Biochemist: A tryptophan sits on a loop at this site, near a cluster of phenylalanines. The target is a bacterial ATP-binding protein, or possibly one domain of it.

Its sequence is: MSEAGKLYFLCGKMAAGKSTLARELAQRGAAILLVQDEWLEHLFPDDIVDVPAFAKFSARLRAALTDHICTLLSRGTSVVLDFPGNTRTQRAWFRELLKRAKADHELHFIDAPDELCKAQLRDRSRHLAVGTPWTTDAEFDAITKFFQPPTADEGFNVIRCQRAQGAGDDRREGSATRPIQNTDEPV

The starting design, a 63-residue minibinder, is: MSREKYMKIFRKEFEELFKIIKKLDKDSDDSDDSDDSDESEKEFIKLYVEVFLDFLPVFVVKS

Here is the predicted structure of the unmutated complex.
Amino acid sequence: MSEAGKLYFLCGKMAAGKSTLARELAQRGAAILLVQDEWLEHLFPDDIVDVPAFAKFSARLRAALTDHICTLLSRGTSVVLDFPGNTRTQRAWFRELLKRAKADHELHFIDAPDELCKAQLRDRSRHLAVGTPWTTDAEFDAITKFFQPPTADEGFNVIRCQRAQGAGDDRREGSATRPIQNTDEPV
Amino acid sequence: MSREKYMKIFRKEFEELFKIIKKLDKDSDDSDDSDDSDESEKEFIKLYVEVFLDFLPVFVVKS
Repeated sequence: MSEAGKLYFLCGKMAAGKSTLARELAQRGAAILLVQDEWLEHLFPDDIVDVPAFAKFSARLRAALTDHICTLLSRGTSVVLDFPGNTRTQRAWFRELLKRAKADHELHFIDAPDELCKAQLRDRSRHLAVGTPWTTDAEFDAITKFFQPPTADEGFNVIRCQRAQGAGDDRREGSATRPIQNTDEPV
Repeated sequence: MSREKYMKIFRKEFEELFKIIKKLDKDSDDSDDSDDSDESEKEFIKLYVEVFLDFLPVFVVKS
């Protein structure tokens, strides 16, 4: 029996680049990518009508996938989870998977300054018509107060992706002309 | 599903959460009220914040 697969999961603020990094990890690691939002759309396209429904069906999805993910890992298949990992409670599910499968892992923490994340949110809204809703700086700040970066007592192998603090030093300006900004990270 | 769909669906619920967060910032002194009321707000906040930390609903830009 070959070695167990490796489990990859992510943590990072809104617009920090989690989904882009998840796709890159799956390619480089020859891993199966699981994306919560894609599963929810296929399984529950008409049922997620409010936040409690989203939370309920997300929990059902995690429960349904737990044994399958552990079997994949035990059989030597690596898995990337593009699933929520921004709170200690959310990361508890990843810990359960690791404990069951006895798998190696990486928690990729995209550590980006708030101003970079806000700039990327504004860039996403640049093509929207006037009156289209978009996240404000005040709304970002209010929610981001609840962000829980990984701590040592959680016991994860954290791979920190430090984004550039380019307030006064923007040596990556040429890279910023590329179409996909999240793939240009300096680390 | 696109983040745009969820952003539209959850817009009103985020507005309610934002009011509660602002109220709690002002009401730190009034915590001697009913504990049941505080626990209900804490559970509401926990449920909603864990969803919104991955994405915020997009809101109407003010004119």

Structural biologist: That is the target's Trp134, and the binder's two helices and C-terminal tail cover the surrounding surface. Every structure and outcome here is computed, and none comes from a binding measurement. Each round is compared with the reference, the best design so far.

Biochemist: Round one makes L56F and F59L in the tail.

Structural biologist: Leu56 rests on the target's Met14 and Thr135, while Phe59 forms a backbone hydrogen bond with its Trp134. Predicted binding is about the same, so the reference stays. Phe56 keeps both partners, and Leu59 loses the bond, suggesting that it matters little.

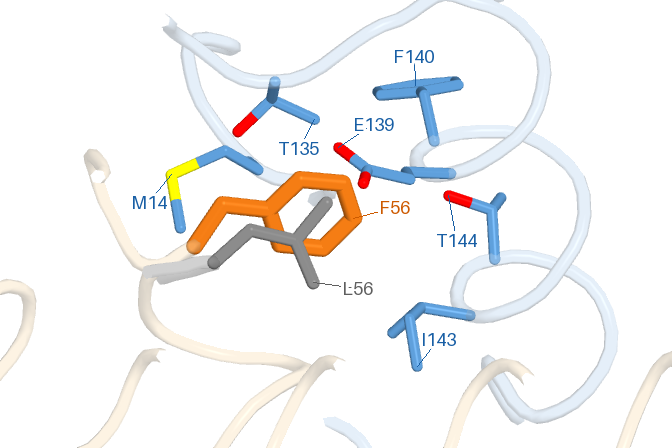
L56F beside the target's Met14 and Thr135, with the old side chain gray, the new one orange and target residues blue. Only one of the repeated predictions is pictured each time, with dashes for its possible hydrogen bonds; some don't hold up in repeat predictions, and the text doesn't count them.

Biochemist: What about Y6K and I20K in the first helix?

Structural biologist: Tyr6 lies against the target's Ile48 and Phe54; Ile20 has no steady partner. This design is predicted to bind better and becomes the reference. Lys6 hydrogen-bonds to the backbone of target Pro45, and Lys20 stays free. The pose shifts, pairing binder Arg11 with target Glu139. That repositioning may explain the gain, but neither mutation is isolated.

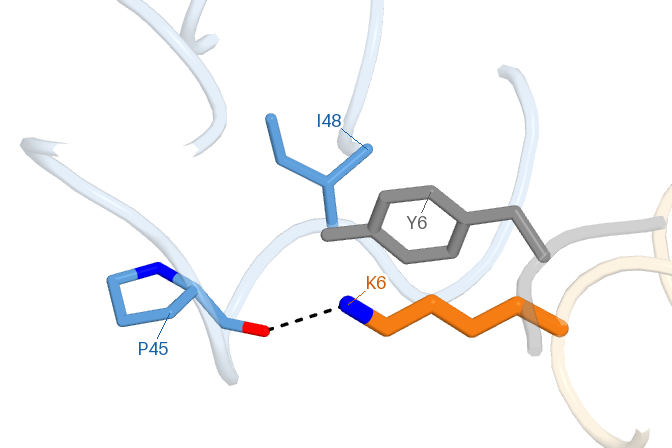
Y6K near the target's Pro45 and Ile48, with the old binder laid onto the new pose.

Biochemist: And R3N with V51I?

Structural biologist: Arg3 grazes the target's Glu41, while binder Val51, in the second helix, meets target Val51 and Phe54. Predicted binding hardly moves, and neither is kept. Asn3 finds no partner; Ile51 adds target Ala55, so an extra methyl apparently fits without helping.

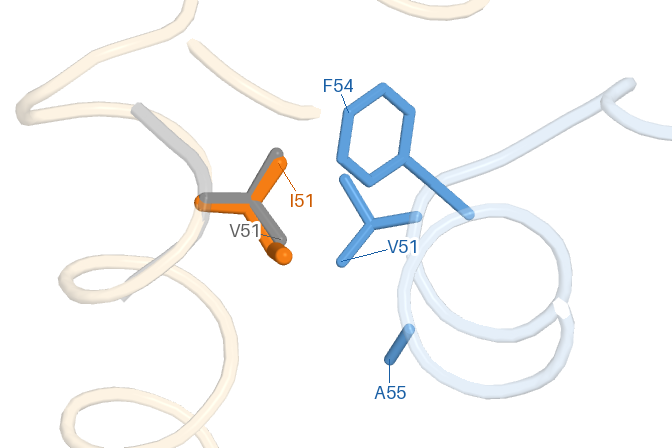
V51I beside the target's Val51, Phe54 and Ala55.

Biochemist: Round four pairs D54E with L56W.

Structural biologist: Asp54, ending the second helix, forms a salt bridge with the target's Lys18 and touches its Pro84. Leu56 sits on target Met14. The prediction is essentially level, so the reference stands. Glu54 keeps both contacts and hydrogen-bonds to target Asn86, while Trp56 moves onto target Trp134. Losses nearby may cancel any gain.

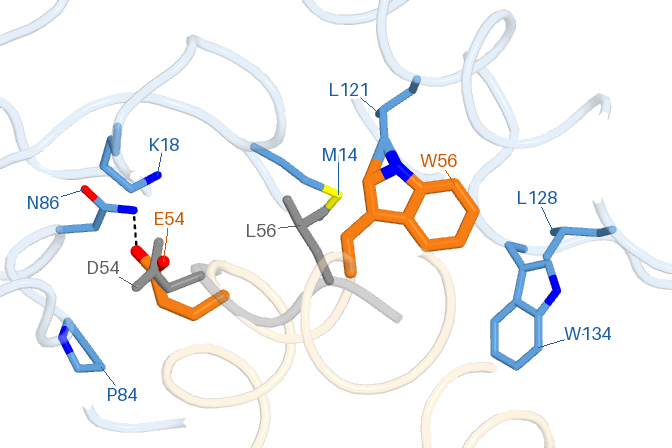
D54E and L56W among the target's Met14, Lys18, Pro84, Asn86 and Trp134.

Biochemist: How do F10Y, I21E and E50L fare?

Structural biologist: On the first helix, Phe10 covers the target's Val49, Asp50 and Val51, and Ile21 its Ala142 and Phe146. On the second, Glu50 hydrogen-bonds to target Thr87 and Gln90. The trio is predicted to bind far worse and is dropped. No reliable pose emerges. A charge against a hydrophobic patch could be responsible, as could leucine's inability to make side-chain hydrogen bonds.

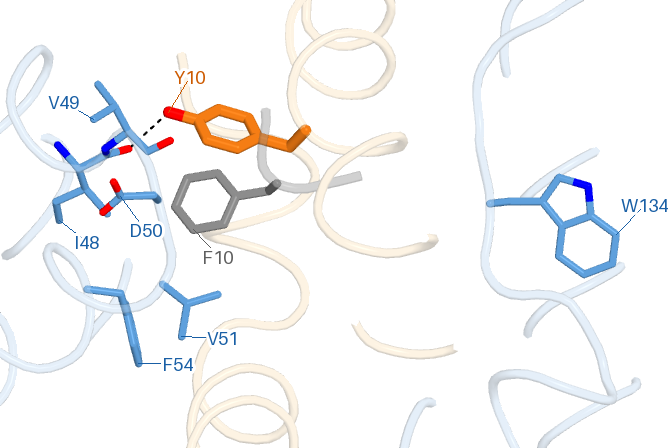
F10Y near the target's Val49, Asp50 and Val51.

Biochemist: Next come F14S and L17Y, midway along the first helix.

Structural biologist: Phe14 leans on the target's Thr135 and Glu139, and Leu17 just brushes its Ile143. This pair is predicted to bind much worse and is discarded. The binder has no dependable placement; serine may leave a hollow, or tyrosine may crowd its neighbours.

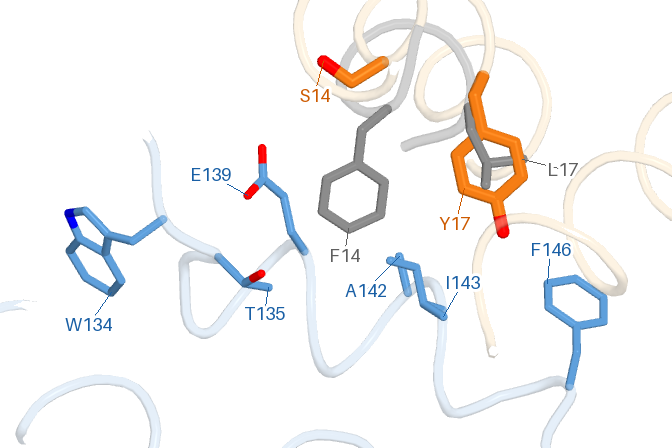
F14S and L17Y near the target's Thr135, Glu139 and Ile143.

Biochemist: What happens with R11Q and F52R?

Structural biologist: Besides pairing with target Glu139, Arg11 lies on target Trp134 and hydrogen-bonds to its backbone. Phe52, in the second helix, touches target Val51. The variant is predicted to bind far worse, leaving the reference in place. The pose is too uncertain to read, but burying arginine among hydrophobic residues is probably costly, and losing the charge at 11 may contribute.

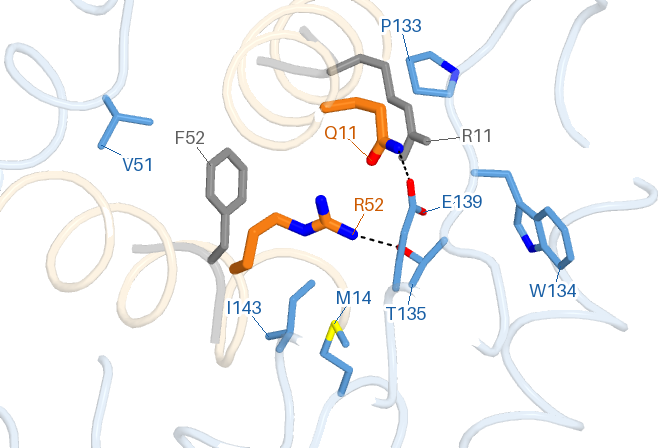
F52R and R11Q near the target's Val51, Trp134 and Glu139.

Biochemist: Round eight brings K6V and F55V.

Structural biologist: Lys6 bonds to the backbone of target Pro45, and Phe55, in the tail, touches target Phe54. No real change is predicted, so neither carries forward. Val6 settles on target Val49, and Val55 still reaches target Phe54. Neither the lysine's bond nor the binder's ring seems essential.

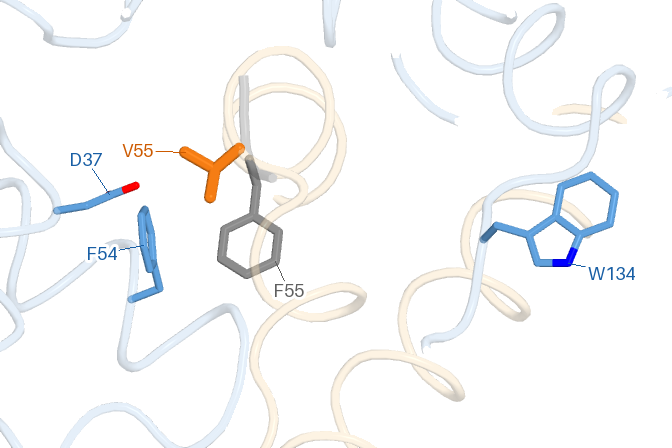
F55V near the target's Asp37, Phe54 and Trp134.

Biochemist: Then F10Y, F18H and D25Y, all on the first helix?

Structural biologist: Phe10 covers the target's Val49 to Val51, Phe18 its Ala138, Glu139 and Ala142, and Asp25 pairs with its Lys145. Predicted binding is comparable, and the reference holds. Tyr10 hydrogen-bonds to the backbone of target Ile48, His18 loses Ala142, and Tyr25 trades the salt bridge for packing on target Lys145 and Phe146. Tyr10 looks tolerable, pointing to I21E or E50L in round five.

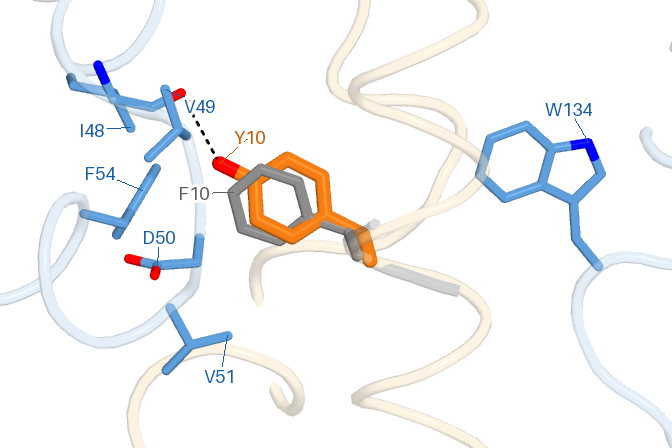
F10Y beside the target's Ile48, Asp50 and Val51.

Biochemist: What of I9L, I45L and L53A?

Structural biologist: Ile9, in the first helix, touches target Asp50. In the second, Ile45 touches target Phe146, and Leu53 nestles among the target's Asn86, Ile143, Phe146 and Phe147. This set is predicted to bind far worse and is set aside. No trustworthy pose remains. Alanine probably underfills that pocket, though the other mutations may share the blame.

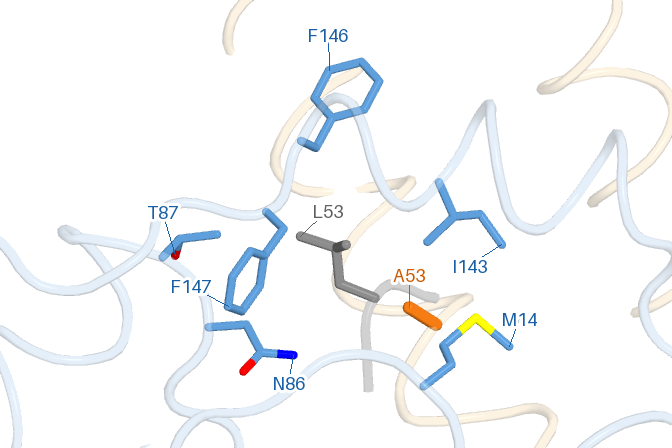
L53A near the target's Asn86, Ile143, Phe146 and Phe147.

Biochemist: Round eleven tries F10W and D25F.

Structural biologist: Phe10 again starts on the target's Val49 to Val51, and Asp25 on its Lys145. The pair is predicted to bind worse and is not kept. Trp10 reaches target Ile48 and Phe54, Phe25 packs much as Tyr25 does, and binder Met1 and Ile9 lose their contacts. The larger indole may nudge the helix away.

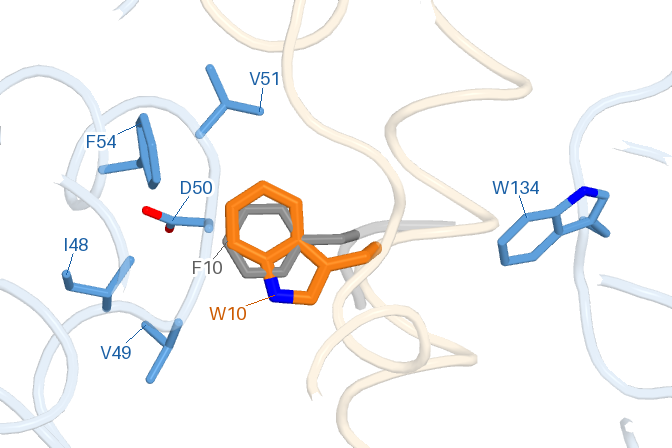
F10W among the target's Ile48, Asp50, Val51 and Phe54.

Biochemist: And R11K with I21M?

Structural biologist: Arg11 engages the target's Trp134 and Glu139, and Ile21 its Ala142 and Phe146. Although both mutations are conservative, the design is predicted to bind much worse and is dropped. Lys11 has no steady partner, while Met21 keeps both. Lost contacts at 11 or methionine's flexibility could matter; this round cannot separate them.

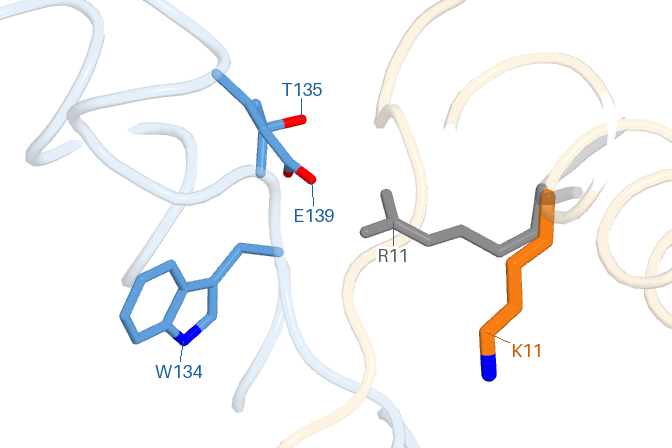
R11K near the target's Trp134, Thr135 and Glu139.

Biochemist: Now M7L and L47F, one in each helix.

Structural biologist: Met7 touches the target's Trp134, and Leu47 its Val51. Together they are predicted to bind better, giving a new reference. Leu7 stays on the tryptophan, while Phe47 spreads across target Val51, Pro52 and Ala55. A broad ring plausibly suits that hydrophobic surface, though Leu7 may also help.

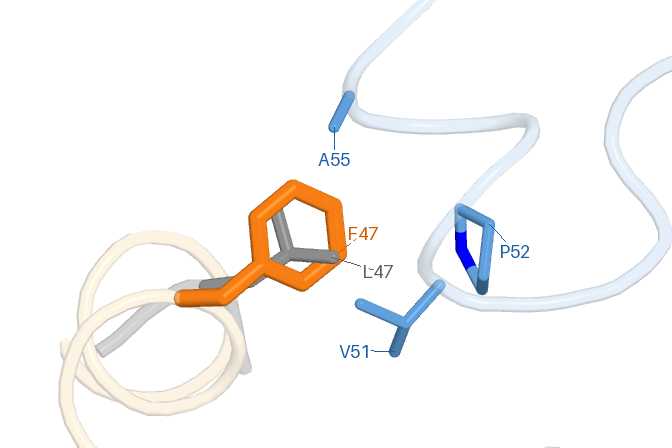
L47F beside the target's Val51, Pro52 and Ala55.

Biochemist: Round fourteen combines R11K, S40E and D54S.

Structural biologist: Arg11 still holds the target's Trp134 and Glu139. Ser40, in the second helix, has no steady partner, and Asp54 meets target Lys18, Pro84 and Asn86. The result is predicted to bind better and takes over as the reference. Lys11 keeps the backbone bond to Trp134, Glu40 stays free, and Ser54 keeps Pro84 and the hydrogen bond to Asn86. Two salt bridges vanish, so new packing by binder Phe10, Phe14 and Leu56 may compensate. Lysine can evidently work at 11, casting suspicion on I21M in round twelve, although the background differs.

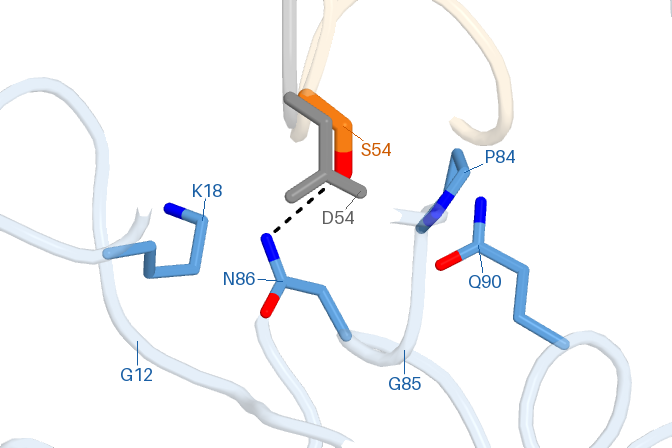
D54S near the target's Lys18, Pro84 and Asn86.

Biochemist: What about E4K and D36E?

Structural biologist: Neither Glu4, in the first helix, nor Asp36, in the second, steadily touches the target. The variant is predicted to bind worse, so the reference stays. The new side chains make no contact either. The binder's tail lets go of target Glu41, but the contacts do not reveal why.

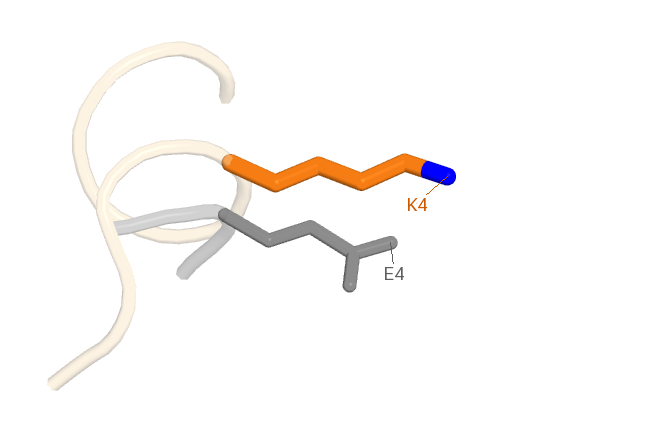
E4K, with no target residue near enough to be drawn.

Biochemist: And F14W, L53F and F55I?

Structural biologist: Phe14 lies on the target's Glu139 and Ile143, Leu53 in its Ile143, Phe146 and Phe147 pocket, and Phe55 on its Phe54. This combination is predicted to bind worse and is not adopted. Trp14 hydrogen-bonds to Glu139, Phe53 adds target Asn86 and Thr87, and Ile55 keeps its partner. However, the pose shifts and binder Lys11 loses its bond, suggesting the larger rings displace the binder.

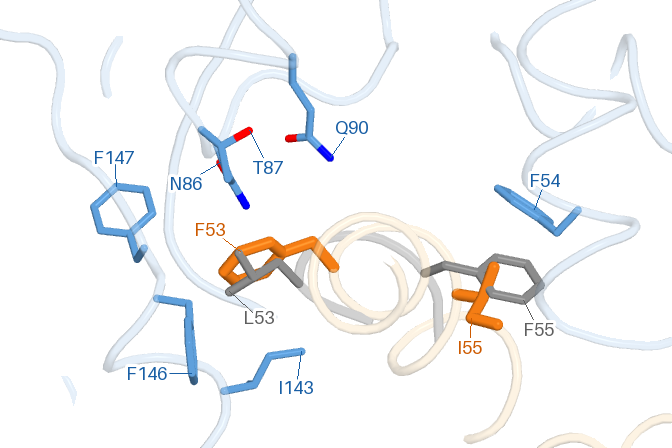
L53F and F55I near the target's Phe54, Asn86, Ile143, Phe146 and Phe147.

Biochemist: Which design comes out best overall?

Structural biologist: The one from round fourteen, carrying Y6K, M7L, R11K, I20K, S40E, L47F and D54S. It is predicted to bind far better than the start, with a confidently modelled interface.

Its sequence is: MSREKKLKIFKKEFEELFKKIKKLDKDSDDSDDSDDSDEEEKEFIKFYVEVFLSFLPVFVVKS

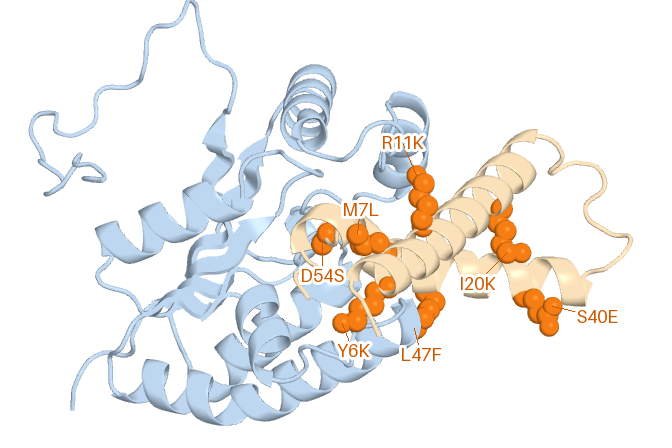
The final complex, with the target pale blue, the binder pale orange and side chains that differ from the start as orange spheres.

Biochemist: So what does this target want from a binder?

Structural biologist: The predictions favor hydrophobic cover on two patches. Around the target's Val51, that means binder Phe10, Phe47, Tyr48 and Phe52. Around its Ile143 and Phe146, it means binder Phe14 and the aliphatic Ile21, Ile45 and Leu53. They also favor hydrogen bonds from binder Lys11 or Arg11 to the target's Trp134 backbone, from Glu50 to its Thr87 and Gln90, and from position 54 to its Asn86. Individual salt bridges seem dispensable, and binder positions 55 and 56 accept varied hydrophobic residues.

Because mutations come in groups, the warnings are inferences. The predictions disfavor charges at binder positions 21 and 52, methionine at 21, leucine at 50, small residues at 14 and 53, and larger rings at 10, 14 and 53, even when those add contacts.